# A nanobody against the response regulator VirG

The starting design is a nanobody that sets its three CDR loops and part of its framework against VirG, a two-component response regulator from Tritonibacter multivorans.

Target sequence: MAHVLVLEDDPGLRLVFAEALRRQGDRVDAVGSCAEAIAYLRCVCPSLVVLDLKIGSELSLSVADYAALRYPQLPVLCVTGCGMFAHGELFALSPNISCVLRKPVSIQDFRSTVQHMCTTLRCAAS

Starting design: QVQLQESGGGLVQPGGSLRLSCAASGSTSSIYYMGWYRQVPGKERELVATINSGGRTNFADSARGRFTISRGNAKNTVYLQMNNLKPEDTAVYYCWSLSLSNPDEPTWGQGTQVTVSS

Folding the sequences together gives this model.
């Protein structure tokens, strides 16, 4: 079981991601803006951040940068629907980005990726 | 709306050093990242180093430990200090900038050649 923050501005997709992870037993907090994500991270350290790269018309890399500053060990899964940074640049732009998924993302691939990232973080899984 | 001008490329022996400069002009207040890519002929451009608006730097694995990136006293000038240069560092180096609010419109410089050869 993991504690996941999801940042996604599309309310339908936000719900789909959150419910997919909740069905596998994760605690999920989901927000729709970069400001909400940063406010959350000021007070709470999740196990993983799922970060849609584009929120509205802006890139959410400021959230990744904040997470890296506040919690250097907190992994970030970046989800992207655009062709930007197709050659691995996201890993160099923000050190906490550990994995990138390209939209459209199957729910199966999304869940498996989150489980893998959370398994590498946990000391004792039953 | 942002223009980038690089300088400082040249020919250097292995183990040597070079300092690249990039000056940004125009609508520079929106810039969140500045940095450097490089391109070897026949290969894709690769990111080398970045500096964000708060001054935090990041590097590709190939550059970490040998290169540093900084801002100059002249606002919106960025420097890439390259030490212990290797023949593998031979490439055209491009200054690059990005606004998080206009991410589909990154700005590129025209490039400066760095050649590491004895």
């Amino acid at each position: 079981m993991a504690h996941v923050l999801v940042l996604e501005d599309d309310p339908g997709l936000r719900l789909v991601f959150a419910e997919a992870l909740r069905r596998q037993g994760d605690r999920v907090d989901a927000v729709g803006s970069c400001a909400e994500a940063i406010a959350y991270l000021r007070c709470v350290c999740p196990s993983l951040v799922v970060l849609d790269l584009k929120i509205g018309s802006e890139l959410s890399l400021s959230v990744a940068d904040y997470a890296a500053l506040r919690y250097p060990q907190l992994p970030v899964l970046c989800v992207t629907g655009c062709g930007m940074f197709a050659h691995g640049e996201l890993f160099a732009l923000s050190p906490n980005i550990s994995c990138v998924l390209r939209k459209p993302v199957s729910i199966q691939d999304f869940r498996s990726t989150v489980q893998h990232m959370c398994t590498t973080l946990r000391c004792a899984a039953s | 709306q942002v223009q980038l001008q690089e300088s400082g490329g040249g020919l250097v022996q292995p183990g040597g050093s070079l300092r690249l400069s990039c000056a940004a002009s125009g609508s520079t207040s929106s810039i969140y990242y500045m940095g450097w890519y490089r391109q070897v002929p026949g290969k894709e451009r690769e990111l080398v180093a970045t500096i964000n608006s708060g001054g935090r730097t990041n590097f590709a694995d190939s550059a970490r430990g040998r290169f540093t990136i900084s801002r100059g006293n002249a606002k919106n000038t960025v420097y890439l200090q390259m030490n212990n240069l290797k023949p593998e560092d031979t490439a055209v180096y491009y200054c690059w900038s990005l606004s998080l609010s206009n991410p589909d419109e990154p700005t590129w410089g025209q490039g400066t050649q760095v050649t590491v050869s004895s």

Residues are numbered sequentially along each chain, not by an antibody scheme. The binder's Tyr32, Tyr33, Asn52 and Arg56 gather around target Asp65, while its Tyr33, Leu47, Thr50 and Trp96 surround target Leu93. CDR3 lies along target Leu59, Leu61 and Ser62 and forms a salt bridge to target Lys54.

All structures and outcomes here are computed predictions, and none is a measurement. Each variant mutates the binder and is compared with the parent sequence, the best design up to that point.

## The CDR3 loop and the edge of CDR2

Problem 1. Serine 101 in CDR3 only grazes target Ser57 and Glu58. What follows from mutating serine 101 to proline?

Solution. Predicted affinity falls sharply, and the parent sequence stays. The variant cannot be placed reliably on the target. Proline restricts the backbone, so it may distort the neighbouring backbone hydrogen bond between binder Leu100 and target Leu59.

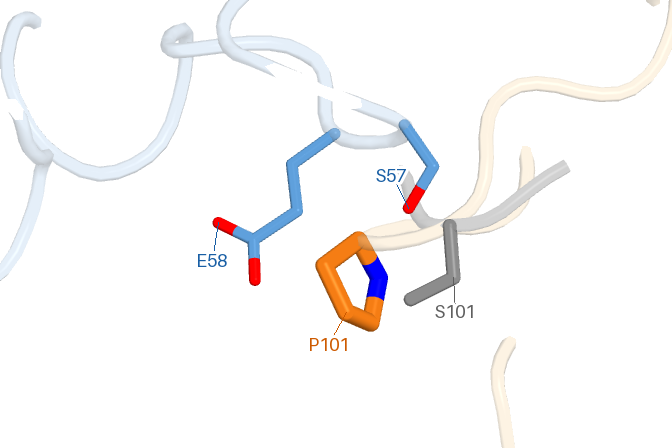
Serine 101 to proline, with the old side chain in gray, the new one in orange, and target Ser57 and Glu58 in blue. These views use one predicted model apiece and draw its polar contacts as dashes; only those that persist from model to model count as bonds in the text.

Problem 2. This variant mutates the same serine 101 to lysine, and glutamate 105, which has no steady target contact, to asparagine. How does it fare?

Solution. The pair is expected to enhance affinity, and both mutations enter the parent sequence. Lys101 rests against target Glu58, while Asn105 makes no lasting contact. Adding a positive charge and removing a negative one may suit this acidic neighbour, though neither mutation can be credited alone.

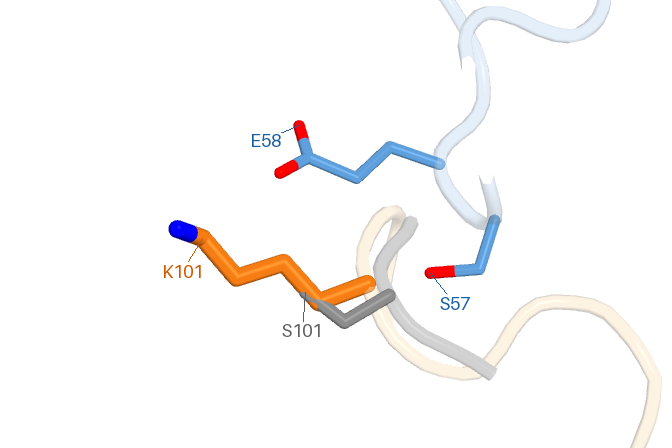
Serine 101 to lysine, beside target Ser57 and Glu58.

Problem 3. Binder Asn58 hydrogen-bonds to the backbone of target Leu93 and touches target Pro95, while binder Asp104 pairs with target Lys54. What happens on mutating asparagine 58 to methionine and aspartate 104 to glycine?

Solution. Predicted affinity falls, so neither is kept. Met58 lies against target Ala92 and Pro95, but the hydrogen bond is gone, and Gly104 cannot form the salt bridge. Binder Leu47 also loses target Glu89 and Leu93. Either bulk at 58 or the missing charge at 104 could be responsible.

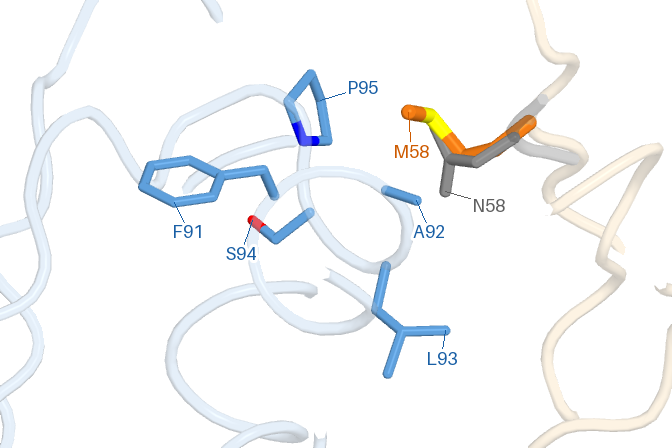
Asparagine 58 to methionine, with the target stretch from Phe91 to Pro95.

Problem 4. Binder Gly54 has no steady partner, and Lys101 leans on target Glu58. What is the effect of glycine 54 to asparagine with lysine 101 to isoleucine?

Solution. The variant is expected to reduce affinity and is set aside. Asn54 finds no partner, Ile101 only brushes target Ser57 and Glu58, and binder Asp104 loses its salt bridge. Losing the positive charge beside target Glu58 is a plausible cause, although replacing the flexible glycine may also matter.

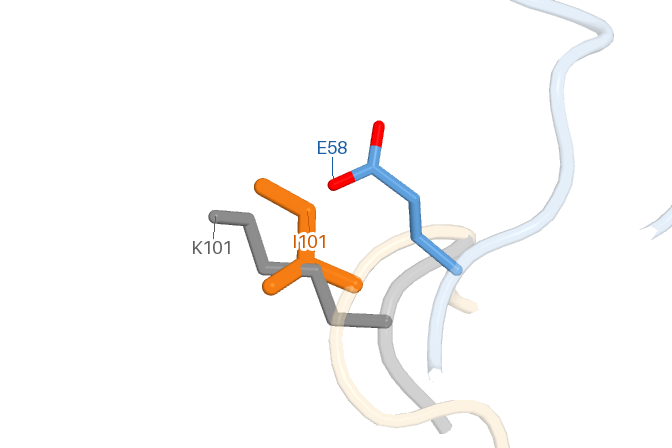
Lysine 101 to isoleucine, next to target Glu58.

Problem 5. Binder Asn58 still contacts target Pro95 and the backbone of target Leu93. What does asparagine 58 to glycine do on its own?

Solution. Predicted affinity rises, and Gly58 joins the parent sequence. Glycine merely skims target Ala92, but binder Tyr33 gains hydrogen bonds to the target's Leu93 backbone and Ser94. Removing the side chain probably lets this stretch of the target settle against Tyr33.

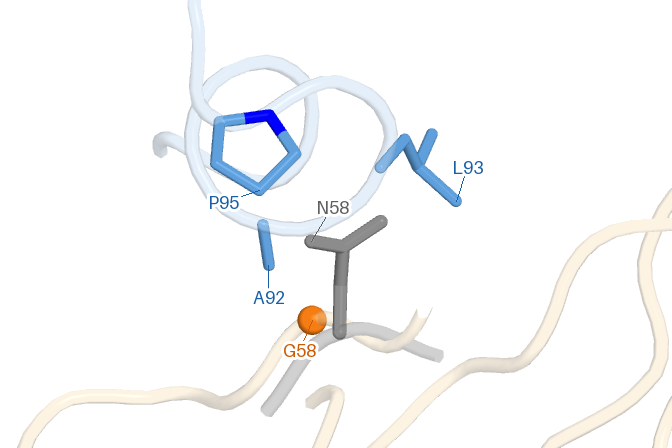
Asparagine 58 to glycine, near target Ala92, Leu93 and Pro95.

## Around the target's Asp65 and Lys54

Problem 6. In CDR1, Tyr32 lies against target Ser62 and Asp65 and hydrogen-bonds to the latter. How does tyrosine 32 to lysine compare?

Solution. It is predicted to be severely damaging and is dropped. Despite the nearby acid, Lys32 makes no steady contact. Binder Asn52 loses its hydrogen bond to target Asp65, as does binder Tyr33 to target Ser94. The ring seems to supply packing that a flexible charged chain cannot replace.

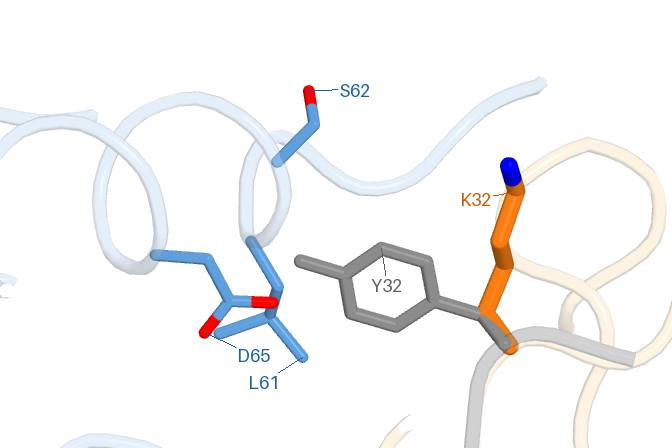
Tyrosine 32 to lysine, with target Leu61, Ser62 and Asp65.

Problem 7. Binder Tyr32 has those same contacts, and Asp104 bridges to target Lys54. What comes of tyrosine 32 to phenylalanine with aspartate 104 to glutamate?

Solution. The combination is predicted to be advantageous and becomes the parent sequence. Phe32 keeps the packing without the hydrogen bond, and Glu104 keeps the salt bridge. Binder Tyr33 gives up its hydrogen bonds to target Asp65 and Ser94. The hydroxyl at 32 appears dispensable, and the longer acid may reach the lysine more comfortably, but the two effects are not separated.

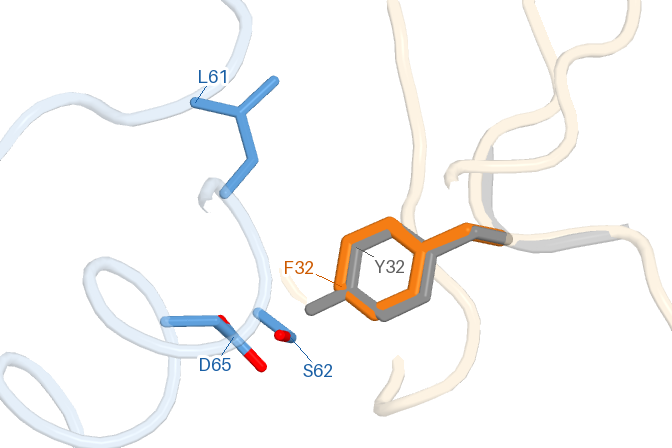
Tyrosine 32 to phenylalanine, with target Leu61, Ser62 and Asp65.

Problem 8. Binder Asn52 hydrogen-bonds to target Asp65, and binder Leu98 lightly touches target Leu59 and Phe85. What about asparagine 52 to threonine with leucine 98 to aspartate?

Solution. Predicted affinity falls steeply, leaving the parent sequence unchanged. No dependable arrangement of the complex emerges. Threonine may be too short to keep the hydrogen bond, and aspartate would bring a charge to a hydrophobic patch.

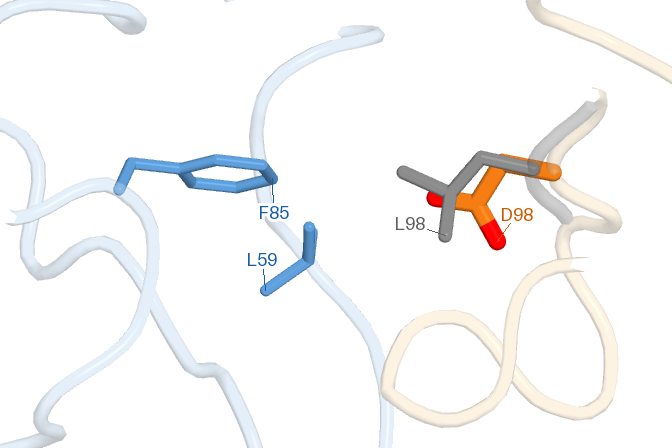
Leucine 98 to aspartate, overlaid on the parent's pose, with target Leu59 and Phe85.

Problem 9. Binder Glu104 pairs with target Lys54, while binder Pro106 has no steady contact. How do glutamate 104 to aspartate and proline 106 to glycine fare together?

Solution. They are expected to reduce affinity and are not carried forward. Neither new residue holds on to the target, so the salt bridge is lost. Aspartate makes that bridge in earlier designs, which suggests that length is not the whole explanation and that glycine may loosen the loop.

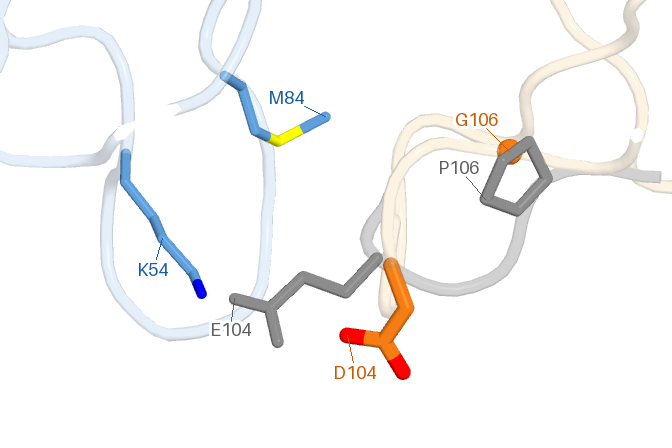
Glutamate 104 to aspartate and proline 106 to glycine, with target Lys54 and Met84.

## The loops facing the target's Ala92, Asp65 and Glu58

Problem 10. Binder Gly58 just reaches target Ala92. What results from glycine 58 to leucine?

Solution. The mutation is predicted to be highly damaging, and glycine stays. The complex has no trustworthy modelled structure. A branched side chain probably crowds the target around Ala92, consistent with the earlier benefit of removing asparagine.

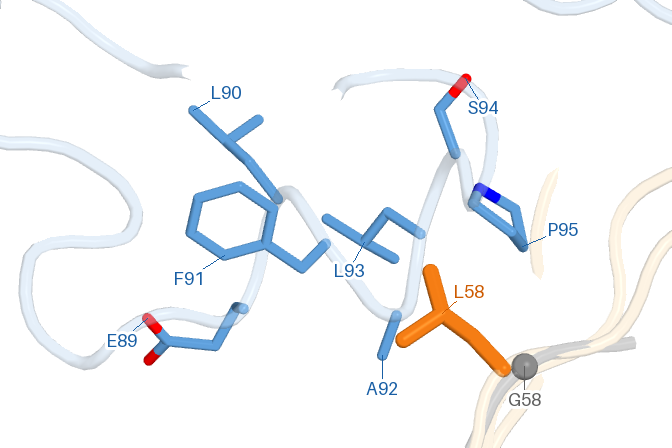
Glycine 58 to leucine, overlaid on the parent's pose, with target Glu89 through Pro95.

Problem 11. Binder Phe32 rests on target Ser62 and Asp65, and binder Lys101 now only grazes target Ser57 and Glu58. What follows from phenylalanine 32 to tyrosine with lysine 101 to arginine?

Solution. Predicted affinity falls, and the parent sequence stands. Yet Tyr32 regains its hydrogen bond to target Asp65, and Arg101 forms a salt bridge with target Glu58. Binder Leu100 loses contact with target Leu61, which may offset these gains, but the contacts do not clearly explain the result.

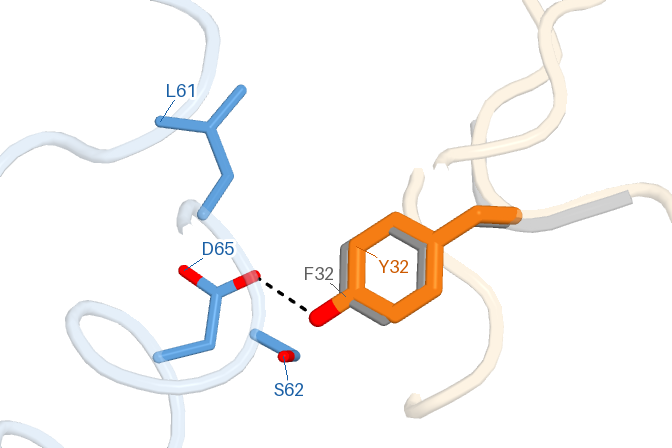
Phenylalanine 32 to tyrosine, with target Leu61, Ser62 and Asp65.

Problem 12. Binder Gly58 skims target Ala92, and binder Lys101 skims target Ser57 and Glu58. What is the effect of glycine 58 to asparagine with lysine 101 to arginine?

Solution. This variant is expected to reduce affinity greatly and is discarded. Asn58 presses against target Ala92, and Arg101 again bridges to target Glu58. The earlier single mutations at 58 point to the restored side chain as a likely cost, though arginine may contribute.

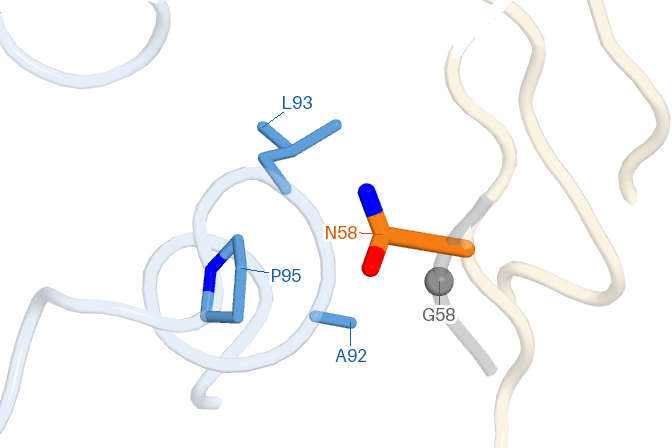
Glycine 58 to asparagine, near target Ala92, Leu93 and Pro95.

## The target's leucines

Problem 13. Binder Tyr33 lies on target Leu61 and Leu93 and hydrogen-bonds to the latter's backbone, while binder Asn52 bonds to target Asp65. What happens with tyrosine 33 to leucine and asparagine 52 to methionine?

Solution. A large fall in predicted affinity rules the pair out. The variant takes up no reliable position on the target. Both replacements remove side-chain hydrogen-bond donors, which probably leaves polar groups on the target without partners.

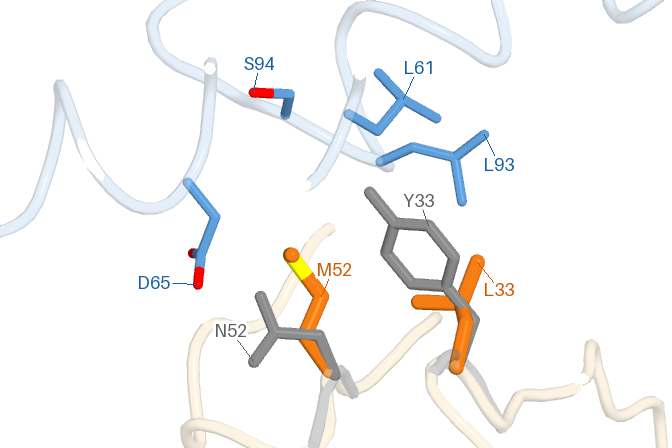
Tyrosine 33 to leucine and asparagine 52 to methionine, overlaid on the parent's pose, with target Leu61, Asp65, Leu93 and Ser94.

Problem 14. Binder Leu100 nestles against target Leu59, Leu61 and Ser62, with a backbone hydrogen bond to the first, and binder Glu104 pairs with target Lys54. How do leucine 100 to phenylalanine and glutamate 104 to glycine compare?

Solution. Together they are predicted to be very damaging, and neither is kept. Where the variant sits is uncertain. The ring may be too large for the leucine's niche, and glycine removes the charge needed for the salt bridge.

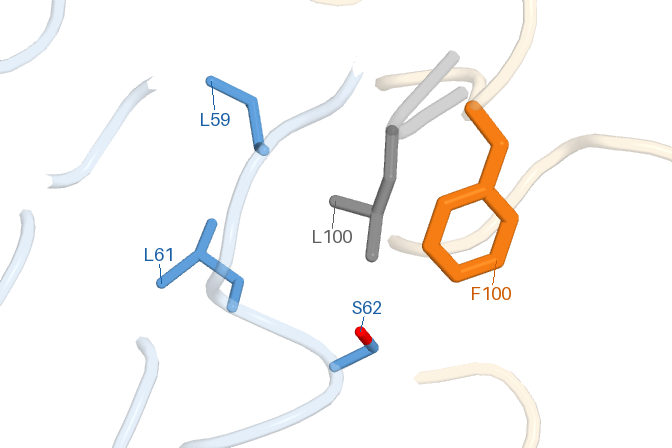
Leucine 100 to phenylalanine, with target Leu59, Leu61 and Ser62.

Problem 15. Binder Phe59 brushes target Ala92, and binder Leu98 brushes target Leu59 and Phe85. What comes of phenylalanine 59 to tyrosine with leucine 98 to phenylalanine?

Solution. The pair is expected to reduce affinity, so the parent sequence remains. Tyr59 still scarcely meets target Ala92, while Phe98 sits more fully against target Leu59 and Phe85. These contacts do not account for the loss.

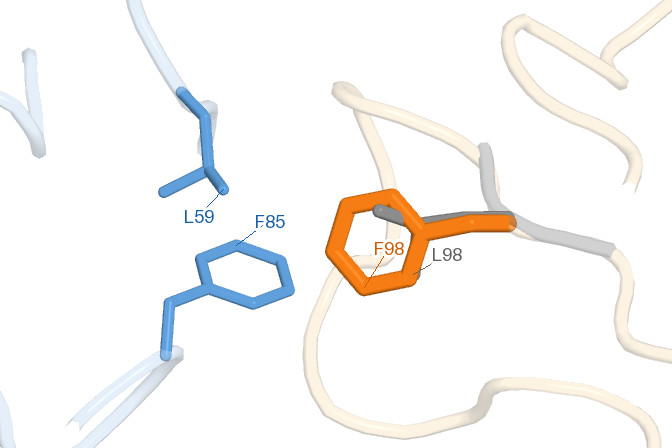
Leucine 98 to phenylalanine, with target Leu59 and Phe85.

Problem 16. Binder Thr50 touches target Leu93, and binder Leu100 sits among target Leu59, Leu61 and Ser62. What results from threonine 50 to serine with leucine 100 to glutamate?

Solution. Predicted affinity falls sharply, and the variant is set aside. It cannot be positioned with confidence. Glutamate would place a charge against the target's leucines and near its acidic Glu58, while serine lacks a methyl group that may help cover target Leu93.

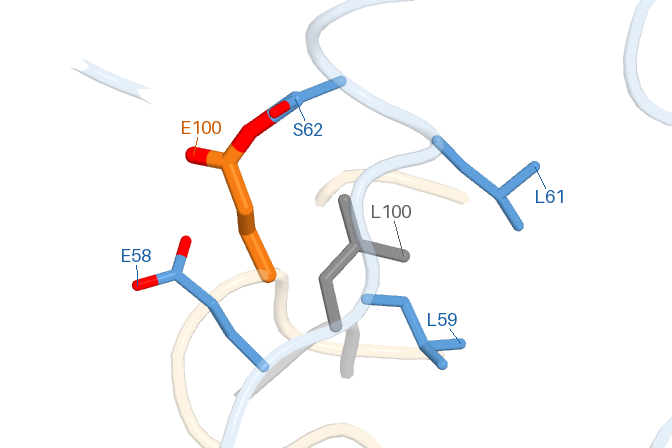
Leucine 100 to glutamate, with target Glu58, Leu59, Leu61 and Ser62.

## The whole interface

The best design is the variant from Problem 7, which has a confidently modelled interface and is expected to enhance affinity greatly over the start. It carries tyrosine 32 to phenylalanine, asparagine 58 to glycine, serine 101 to lysine, aspartate 104 to glutamate and glutamate 105 to asparagine.

Final design: QVQLQESGGGLVQPGGSLRLSCAASGSTSSIFYMGWYRQVPGKERELVATINSGGRTGFADSARGRFTISRGNAKNTVYLQMNNLKPEDTAVYYCWSLSLKNPENPTWGQGTQVTVSS

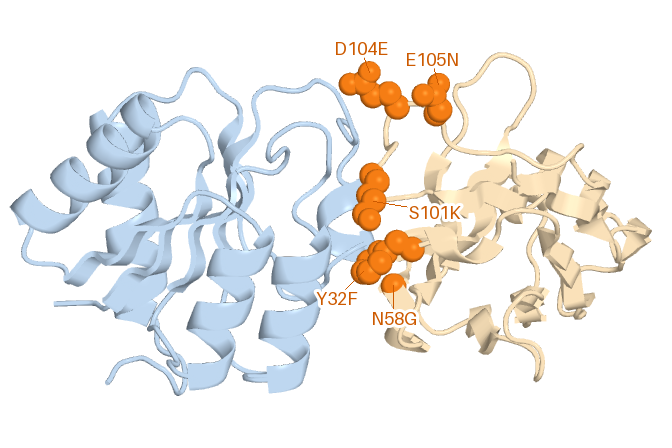
The final complex, with the target in pale blue, the binder in pale orange and the side chains that differ from the start as orange spheres.

The predictions favor a binder that covers the target's leucines with uncharged side chains: Tyr33, Thr50 and Trp96 on target Leu93, and Leu100 and Pro103 on target Leu59. Around target Asp65, they favor an aromatic ring at binder position 32, alongside the hydrogen bond from Asn52 and the salt bridge from Arg56. Glycine at binder position 58 is the one gain traced to a single mutation. Lysine at 101 near target Glu58 and glutamate at 104 facing target Lys54 are favored too, though only as parts of paired changes.

In the binder, the predictions disfavor bulk at 58, proline at 101 and lysine at 32. Paired mutations also argue, less directly, against acids or larger rings at 98 and 100, arginine at 101, glycine at 104, and replacing Tyr33 or Asn52. An added hydrogen bond or salt bridge does not by itself mean higher predicted affinity for this target.